The surface this antibody covers is mostly helical, a patch where several lysines lie among hydrophobic side chains, with a strand alongside. It belongs to the target, a bacterial addiction module toxin of the RelE/StbE family. The binder is an Fv, made of paired heavy and light variable domains.

Target sequence: MALYKIEWKQSAKKEIKKLDKTIISKILEAVAVLAENPHPRSSKKLKGTENTYRIRIGNYRVVYSVFPSVLTIEIVKVGHRKSIYR

Starting design: VH: EVQLVESGGGLVQPGRSLRLSCTASGFTLSRYFMSWVRQAPGKGLEWVAEIVSRAGFLHTEYAESVKGRFTISRDDSKSIVYLQMNSLRTEDTALYYCTRTYHYYGRPTSDDTAYMDVWGKGTTVTVSS VL: DIQMTQSPSSVSASVGDRVTITCRASQSISTSLNWYQQKPGKAPKLLIYAASRLQSGVPSRFSGSGSGTDFTLTISSLQPEDFASYFCQQSFSWLYTFGGGTKVEME

Here is the predicted structure of the unmutated complex.
Amino acid sequence: MALYKIEWKQSAKKEIKKLDKTIISKILEAVAVLAENPHPRSSKKLKGTENTYRIRIGNYRVVYSVFPSVLTIEIVKVGHRKSIYR
Amino acid sequence: EVQLVESGGGLVQPGRSLRLSCTASGFTLSRYFMSWVRQAPGKGLEWVAEIVSRAGFLHTEYAESVKGRFTISRDDSKSIVYLQMNSLRTEDTALYYCTRTYHYYGRPTSDDTAYMDVWGKGTTVTVSS
Amino acid sequence: DIQMTQSPSSVSASVGDRVTITCRASQSISTSLNWYQQKPGKAPKLLIYAASRLQSGVPSRFSGSGSGTDFTLTISSLQPEDFASYFCQQSFSWLYTFGGGTKVEME
């Protein structure tokens, strides 16, 4: 099937760099899976949005937007669950 | 079989440049963090640089001793990792190892770690007048 | 940067001896500490990861312990092939650092 491009907002790149390296590796593995399946069963659509979702990696969350017409996923936010939903 | 083979070492004068290459085989390079680790003659191990390029995320880190002079890069299509070494100094003289980093996730505890699970044989860089 | 202080810098020992090597981190690194063995002219080889977990193929005479700042590698009964240098390495931060090494040599 189609393979999505993964792009990162600059703010999300800054956020992930602050995390522990082992969690960064886990996050990157989970994000790589989104390229093949942007809607894994662990994903949830964020209320009040048209195309924005989140996946969970332990106590961390990755927020991403899906653009099917251009086969692109944009990573919008990465962070600990307590800080990411402000 | 998983293998890392370094090349490009040699004897150079201080202030000159050298580029090391590391050819990876037996695994998908883009799935791993890759590092260079050096060992001066008769001395211990010093981590030099690391690159991760996965899921649209590219990041490099450098030891303070080489920051601004060395650049790590990779070409995933050719399965090669590079180390561009500029403004070389005598203290850069060492055997340079290419390494693959493995990330261990200990559950249910938080005994996570990362270690160099594959090492090449190294390539020697000698910086001397 | 997280500094790793490894001691002793060398040990003279005989086959059959119990050898203990310590590594101290300048801040807590939880259990993100690995041990490597390096024989002359060879690349390092992983022995212990996550402070206490034995890598596949490593003899059970090797063991690791510790968490936080103080870590120990123990060889319960030294064998001829164990004369080598040993290094600890932390992976708690982006900037990996190694201990200075311990050379285990024949008395």

All structures and binding effects described here are predicted by computation, not measured in a laboratory.

Binder residues carry H: for the heavy chain or L: for the light chain, and target residues have no prefix. Numbering is sequential along each chain and follows no antibody scheme. Each design is built from the best so far, called the reference, and compared with it. The starting design is the first reference.

## Design 1

If the reference acquires H:Phe33 to Val, H:Tyr105 to Leu and H:Arg107 to Tyr, which way does binding move?

Result: Sharply downward, the prediction says.

In the reference, H:Phe33 of CDR-H1 rests against Lys21, Ser25 and Leu28. In CDR-H3, H:Tyr105 lies on Thr22 and Lys26 and hydrogen-bonds to their backbones and to Ser25, while H:Arg107 holds a positive charge near the equally positive Lys26. The variant cannot be placed reliably on the target. Losing two contacting rings may outweigh any relief from repulsion, but these swaps are not separated here.

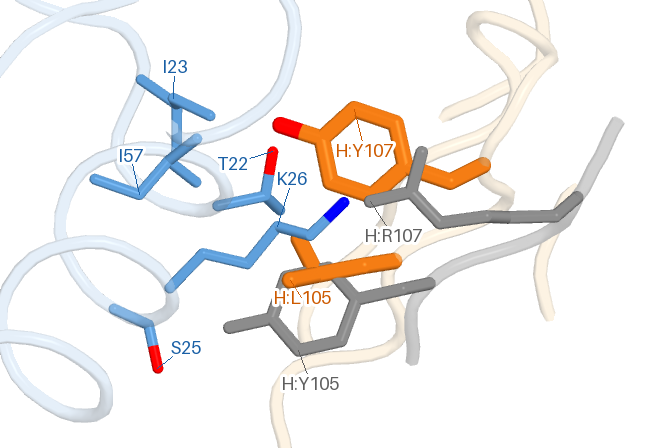
H:Tyr105 to Leu and H:Arg107 to Tyr are laid onto the reference pose near Thr22, Ser25 and Lys26, with old side chains gray, new ones orange and target residues blue. These views use one predicted model apiece and draw its polar contacts as dashes; a bond that most other predictions lack is treated as absent in the text.

## Design 2

Which tag fits H:Arg54 to Gly: better, worse or tie?

Result: Worse, by a wide predicted margin.

H:Arg54, in CDR-H2, lies along Leu28 and Glu29. Arginine suits such a pair, offering a hydrocarbon stem and a positive tip. With glycine, no dependable binding pose emerges, plausibly because both features are gone.

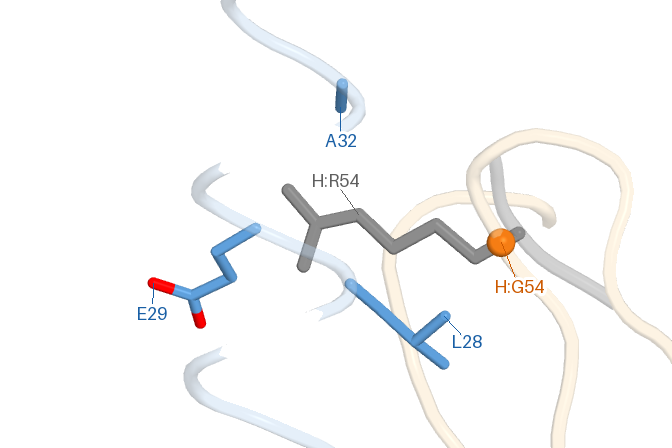
H:Arg54 to Gly is shown with Leu28, Glu29 and Ala32.

## Design 3

Should you expect H:Arg54 to Tyr, H:Ala55 to Ser and L:Ser93 to Met to boost binding?

Result: No, expect a steep decline.

Next to the arginine, H:Ala55 touches Val31 and Ala32 and makes a backbone hydrogen bond to Trp8. L:Ser93, in CDR-L3, only grazes Lys21. After the swaps, the binder's placement is uncertain. Removing the arginine or putting a hydroxyl against nonpolar residues could each hurt, though no single swap can be blamed.

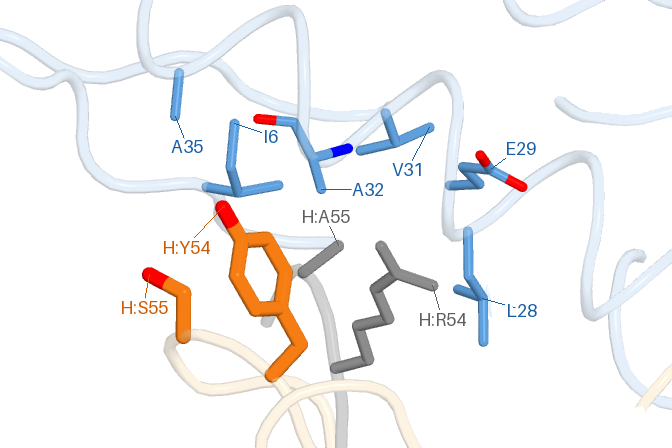
H:Ala55 to Ser and H:Arg54 to Tyr are overlaid on the reference pose beside Leu28, Glu29, Val31 and Ala32.

## Design 4

How does H:Phe33 to Ser look for binding?

Result: Very poor; predicted binding deteriorates greatly.

The phenyl ring spans Lys21, Ser25 and Leu28, on successive turns of one helix. Small, polar serine probably cannot cover that stretch, and the model finds no convincing pose for the variant.

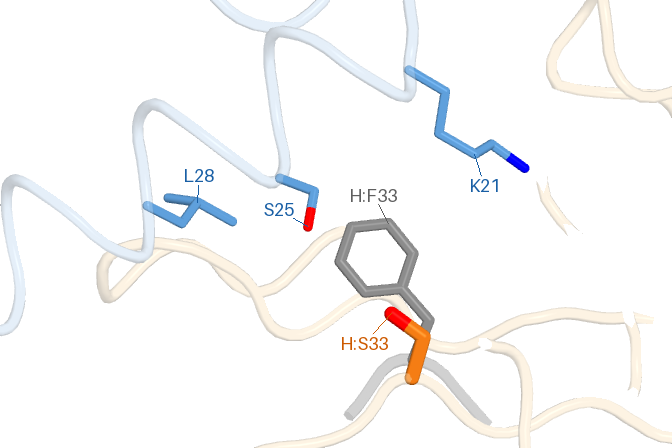
H:Phe33 to Ser is laid onto the reference pose by Lys21, Ser25 and Leu28.

## Design 5

Is the H:Arg54 to Ala version a better binder than the reference?

Result: No, it is predicted to be far poorer.

The arginine's packing against Leu28 and Glu29 gives way to an unsettled pose. Alanine lacks glycine's unusual backbone freedom yet also fares badly, which suggests that the missing side chain is the problem in both.

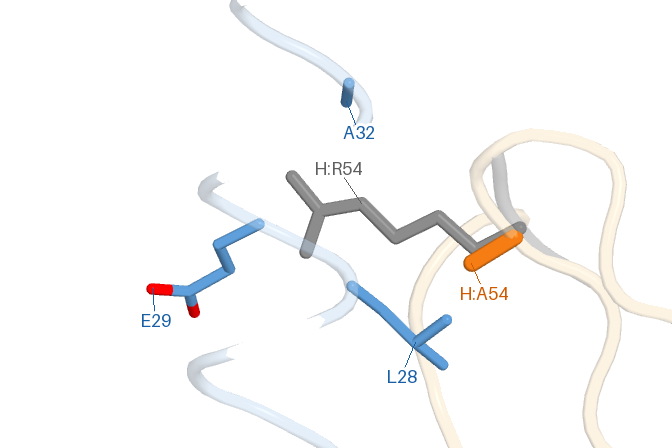
H:Arg54 to Ala appears beside Leu28, Glu29 and Ala32.

## Design 6

Suppose the reference acquires H:His103 to Phe: where does binding go?

Result: Upward, according to the prediction.

In CDR-H3, histidine contacts Lys21 and Ser25. Phenylalanine keeps both and adds Thr22. Its larger, less polar ring seems a better match for the lysine's carbon chain and the threonine's methyl group. This design becomes the reference.

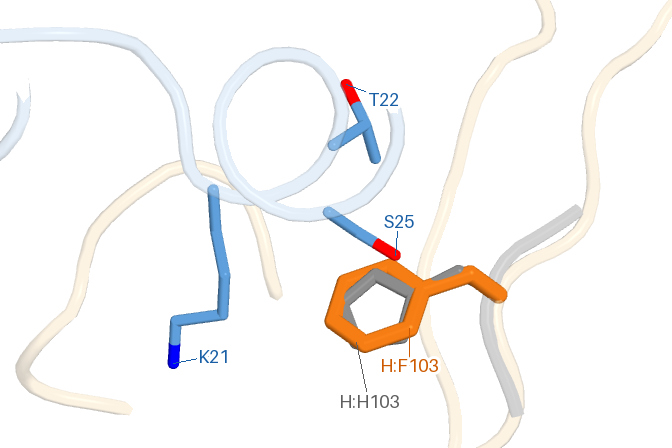
H:His103 to Phe is shown with Lys21, Thr22 and Ser25.

## Design 7

Would you tag L:Tyr96 to Trp as better, worse or a tie?

Result: Better, as computed.

This CDR-L3 tyrosine both touches Lys21 and hydrogen-bonds to it. Tryptophan keeps only the packing. Its broader ring may cover the lysine more fully, and the bond may be dispensable because Lys21 has a salt-bridge partner in H:Glu50. The reference now carries L:Trp96 as well as H:Phe103.

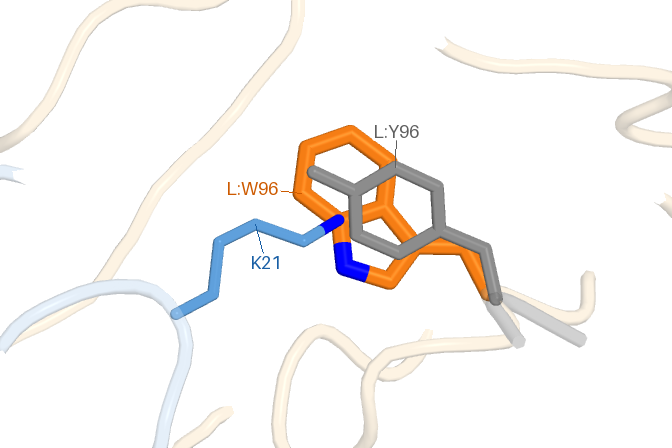
L:Tyr96 to Trp is drawn next to Lys21.

## Design 8

Is H:Arg54 to Thr likely to boost binding?

Result: No, expect a decline.

Threonine still touches Leu28 but loses the contact with Glu29, presumably because it is short and uncharged. The remaining packing may explain why the drop is milder than with glycine or alanine, although those swaps are made on a different reference.

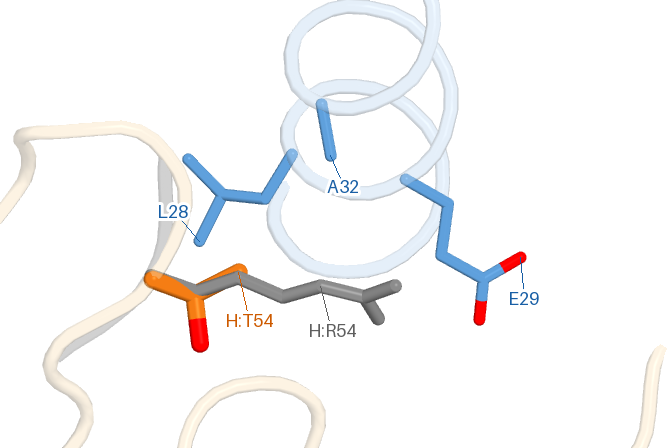
H:Arg54 to Thr is shown near Leu28, Glu29 and Ala32.

## Design 9

What is the outlook for binding with H:Phe57 to Glu?

Result: Poor; modelled binding falls a long way.

H:Phe57, in CDR-H2, nestles among Trp8, Ile16, Lys17 and Leu28, a largely hydrophobic site. The glutamate variant has no trustworthy pose. Burying a carboxylate here probably costs more than any attraction to Lys17 repays.

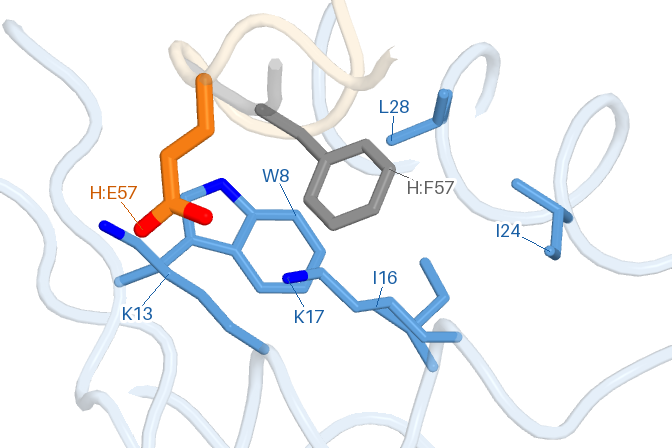
H:Phe57 to Glu is overlaid on the reference pose among Trp8, Ile16, Lys17 and Leu28.

## Design 10

Does H:Phe57 to Gly make a better binder than the reference?

Result: No, it is predicted to make a much poorer one.

Glycine leaves nothing to fill the space between the ring's four partners, and the binder again lacks a clear placement. Since no charge is introduced, losing the ring appears damaging enough by itself.

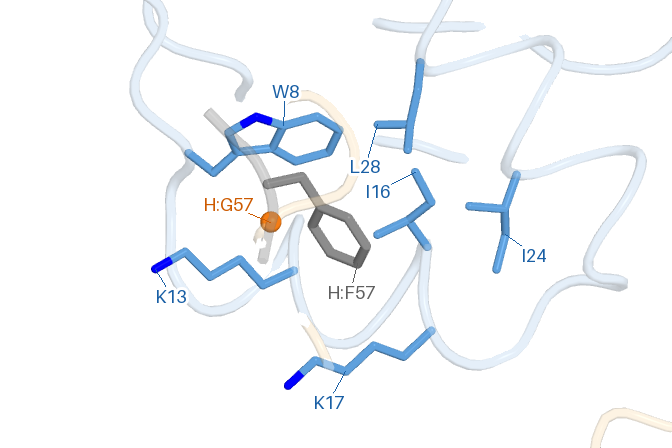
H:Phe57 to Gly is laid onto the reference pose with Trp8, Ile16, Lys17 and Leu28.

## Design 11

If H:Val52 to Tyr, H:Arg54 to Tyr and H:Phe103 to Tyr arrive together, which way does binding move?

Result: Far downward, in the prediction.

H:Val52 of CDR-H2 only brushes Leu28, H:Arg54 meets Leu28 and Glu29, and H:Phe103 covers Lys21, Thr22 and Ser25. With three tyrosines, no reliable complex is obtained. Crowding at H:52, loss of the arginine and an added hydroxyl at H:103 are all possible causes.

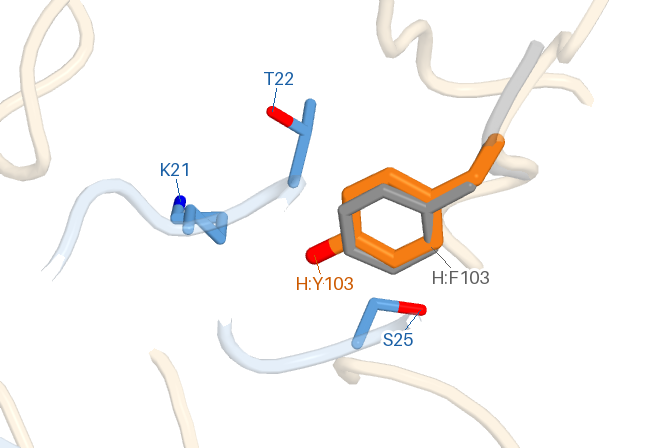
H:Phe103 to Tyr is overlaid on the reference pose beside Lys21, Thr22 and Ser25.

## Design 12

Better, worse or tie: which describes H:Tyr105 to Thr?

Result: Worse, as modelled.

In the current reference, the tyrosine hydrogen-bonds to Ser25 and Glu29 and leans on Lys26. Threonine retains only the Lys26 contact. It has a hydroxyl too, but apparently on too short a side chain to reach those partners.

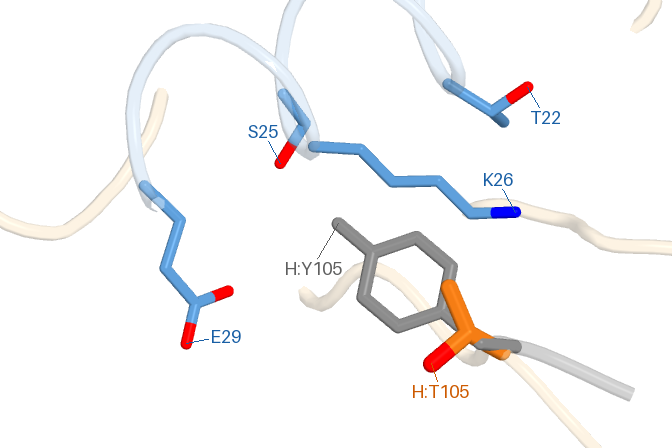
H:Tyr105 to Thr appears with Thr22, Ser25, Lys26 and Glu29.

## Design 13

Should you expect a boost from H:His59 to Ala?

Result: No, expect a large decline.

H:His59, in CDR-H2, rests against Lys17, and with alanine the pose becomes doubtful. The ring may help cover the lysine's long side chain, though that contact alone does not explain the size of the drop.

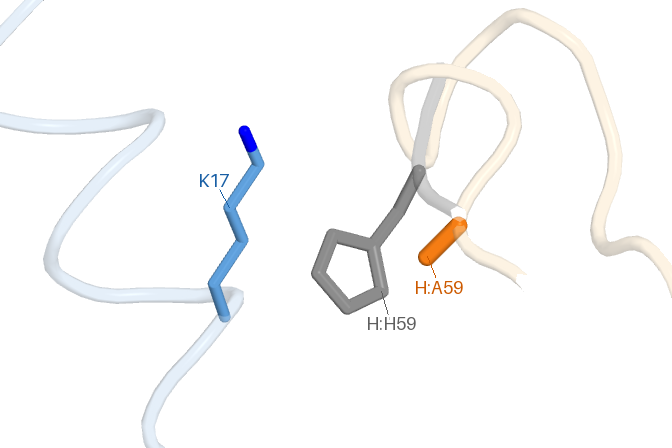
H:His59 to Ala is drawn beside Lys17.

## Design 14

How does H:Phe57 to Ser look for binding?

Result: Poor; computed binding deteriorates severely.

Serine replaces the ring that meets Trp8, Ile16, Lys17 and Leu28, and no firm pose results. Charged, absent and small polar side chains all fare badly here, pointing to a need for hydrophobic bulk.

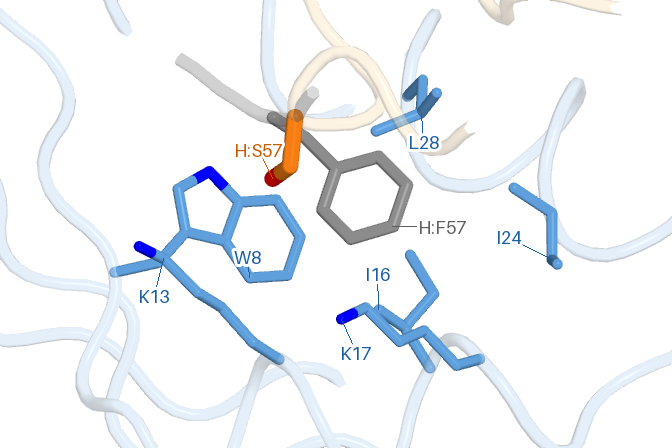
H:Phe57 to Ser is laid onto the reference pose near Trp8, Ile16, Lys17 and Leu28.

## Design 15

Is the H:Phe33 to Val version a better binder than the reference?

Result: No, it is predicted to be poorer.

Where phenylalanine reaches Lys21, Ser25 and Leu28, valine makes no lasting contact. Valine is hydrophobic too, so this result and the serine swap together suggest that reach matters at this position.

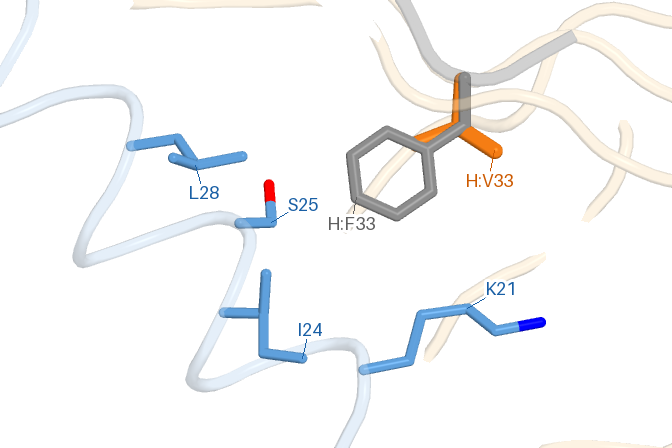
H:Phe33 to Val is shown with Lys21, Ile24, Ser25 and Leu28.

## Design 16

If the reference takes H:Phe103 to His, in which direction does binding go?

Result: Steeply downward, by the computation.

Restoring histidine keeps Lys21 and Ser25 but gives up Thr22. H:Tyr105 now touches Thr22, evidently without compensating. The direction agrees with design 6. The effect is larger here, with L:Trp96 present, and the contacts do not show why.

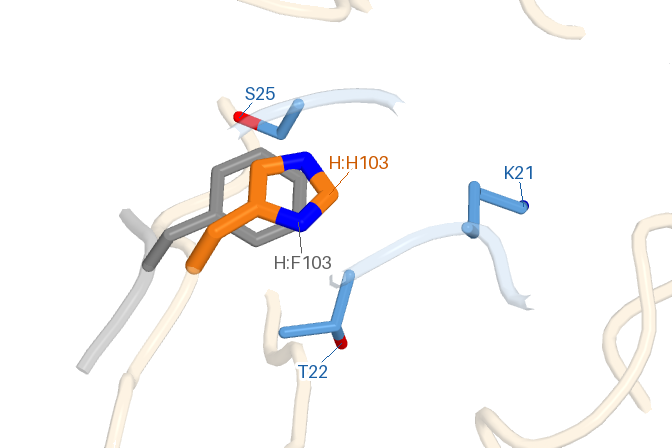
H:Phe103 to His appears beside Lys21, Thr22 and Ser25.

## Design 17

Which tag suits H:His59 to Tyr: better, worse or tie?

Result: A predicted tie.

Tyrosine lies against Lys17 just as histidine does, and H:Phe57 picks up a contact with Lys13 without a clear benefit. Set beside the alanine swap, this suggests that either ring can do the job. The reference keeps H:His59.

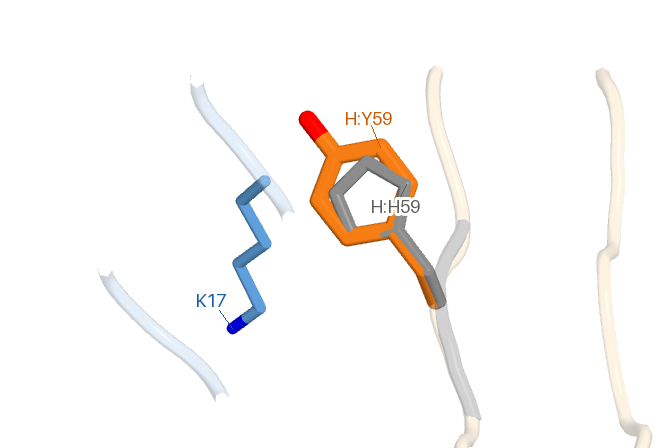
H:His59 to Tyr is shown next to Lys17.

## Design 18

Should you expect H:Ala55 to Val, H:Tyr102 to Gly and H:Thr109 to Pro to boost binding?

Result: Yes, a boost is predicted.

Valine preserves alanine's backbone hydrogen bond to Trp8 and its packing with Val31 and Ala32, and also reaches Ile6. In CDR-H3, neither residue at H:102 holds a target contact, and proline at H:109 skims Lys26 as threonine does. Elsewhere, L:Trp94 loses its backbone hydrogen bond to Lys21.

Fuller hydrophobic packing at H:55 is a plausible cause, but glycine and proline could also reshape CDR-H3, so the gain belongs to the set. All three swaps enter the reference.

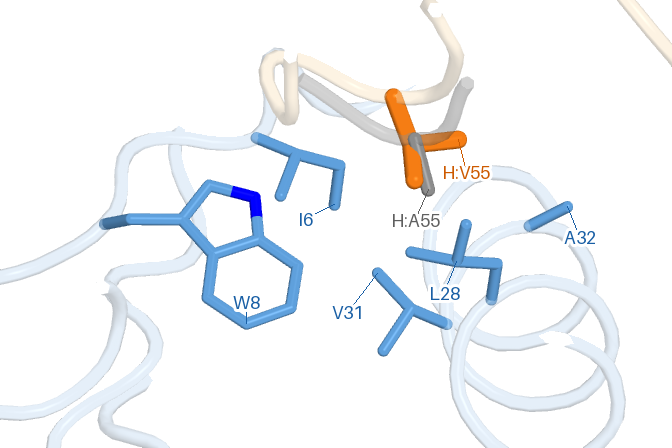
H:Ala55 to Val is shown among Ile6, Trp8, Leu28, Val31 and Ala32.

## What this target wants

Design 18 is the best overall, with predicted binding far better than that of the start. It carries H:Ala55 to Val, H:Tyr102 to Gly, H:His103 to Phe, H:Thr109 to Pro and L:Tyr96 to Trp.

Final design: VH: EVQLVESGGGLVQPGRSLRLSCTASGFTLSRYFMSWVRQAPGKGLEWVAEIVSRVGFLHTEYAESVKGRFTISRDDSKSIVYLQMNSLRTEDTALYYCTRTGFYYGRPPSDDTAYMDVWGKGTTVTVSS VL: DIQMTQSPSSVSASVGDRVTITCRASQSISTSLNWYQQKPGKAPKLLIYAASRLQSGVPSRFSGSGSGTDFTLTISSLQPEDFASYFCQQSFSWLWTFGGGTKVEME

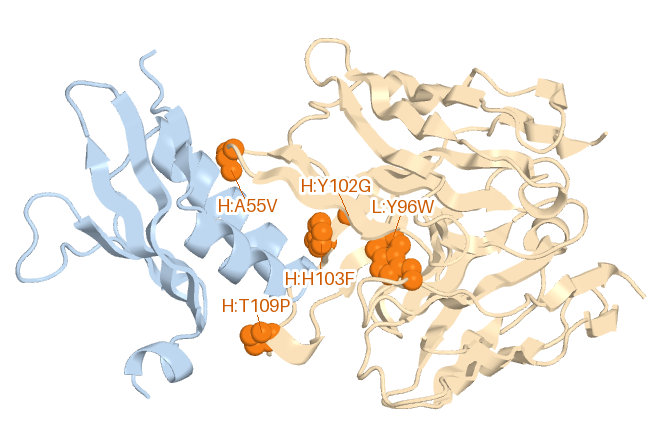
The whole final complex is shown with the target pale blue, the binder pale orange and the side chains that differ from the start as orange spheres.

The predictions favor surrounding Lys21 with aromatic rings. H:Phe33, H:Phe103, L:Trp94 and L:Trp96 all press against it, while H:Glu50 pairs with its charge. Phenylalanine is preferred to histidine at H:103, and tryptophan to tyrosine at L:96, even at the price of a hydrogen bond.

On the hydrophobic patch, they favor phenylalanine at H:57, against Trp8, Ile16 and Leu28, and a histidine or tyrosine ring at H:59, over Lys17. Valine at H:55 fits against Ile6, Val31 and Ala32, though its own contribution is not isolated.

The polar residues of the helix appear to call for long side chains. In the final model, H:Arg54 lies on Leu28 and forms a salt bridge with Glu29, and H:Tyr105 hydrogen-bonds to Ser25 while touching Lys26. H:Asp112 also forms a salt bridge with Lys26, but like H:Glu50 and L:Trp94 it is never varied.

The predictions argue against shrinking the side chains at H:33, H:54, H:57, H:59 and H:105, and against putting a negative charge at H:57. Keeping a hydroxyl or a hydrophobic character seems not to be enough when the new side chain no longer reaches its partners.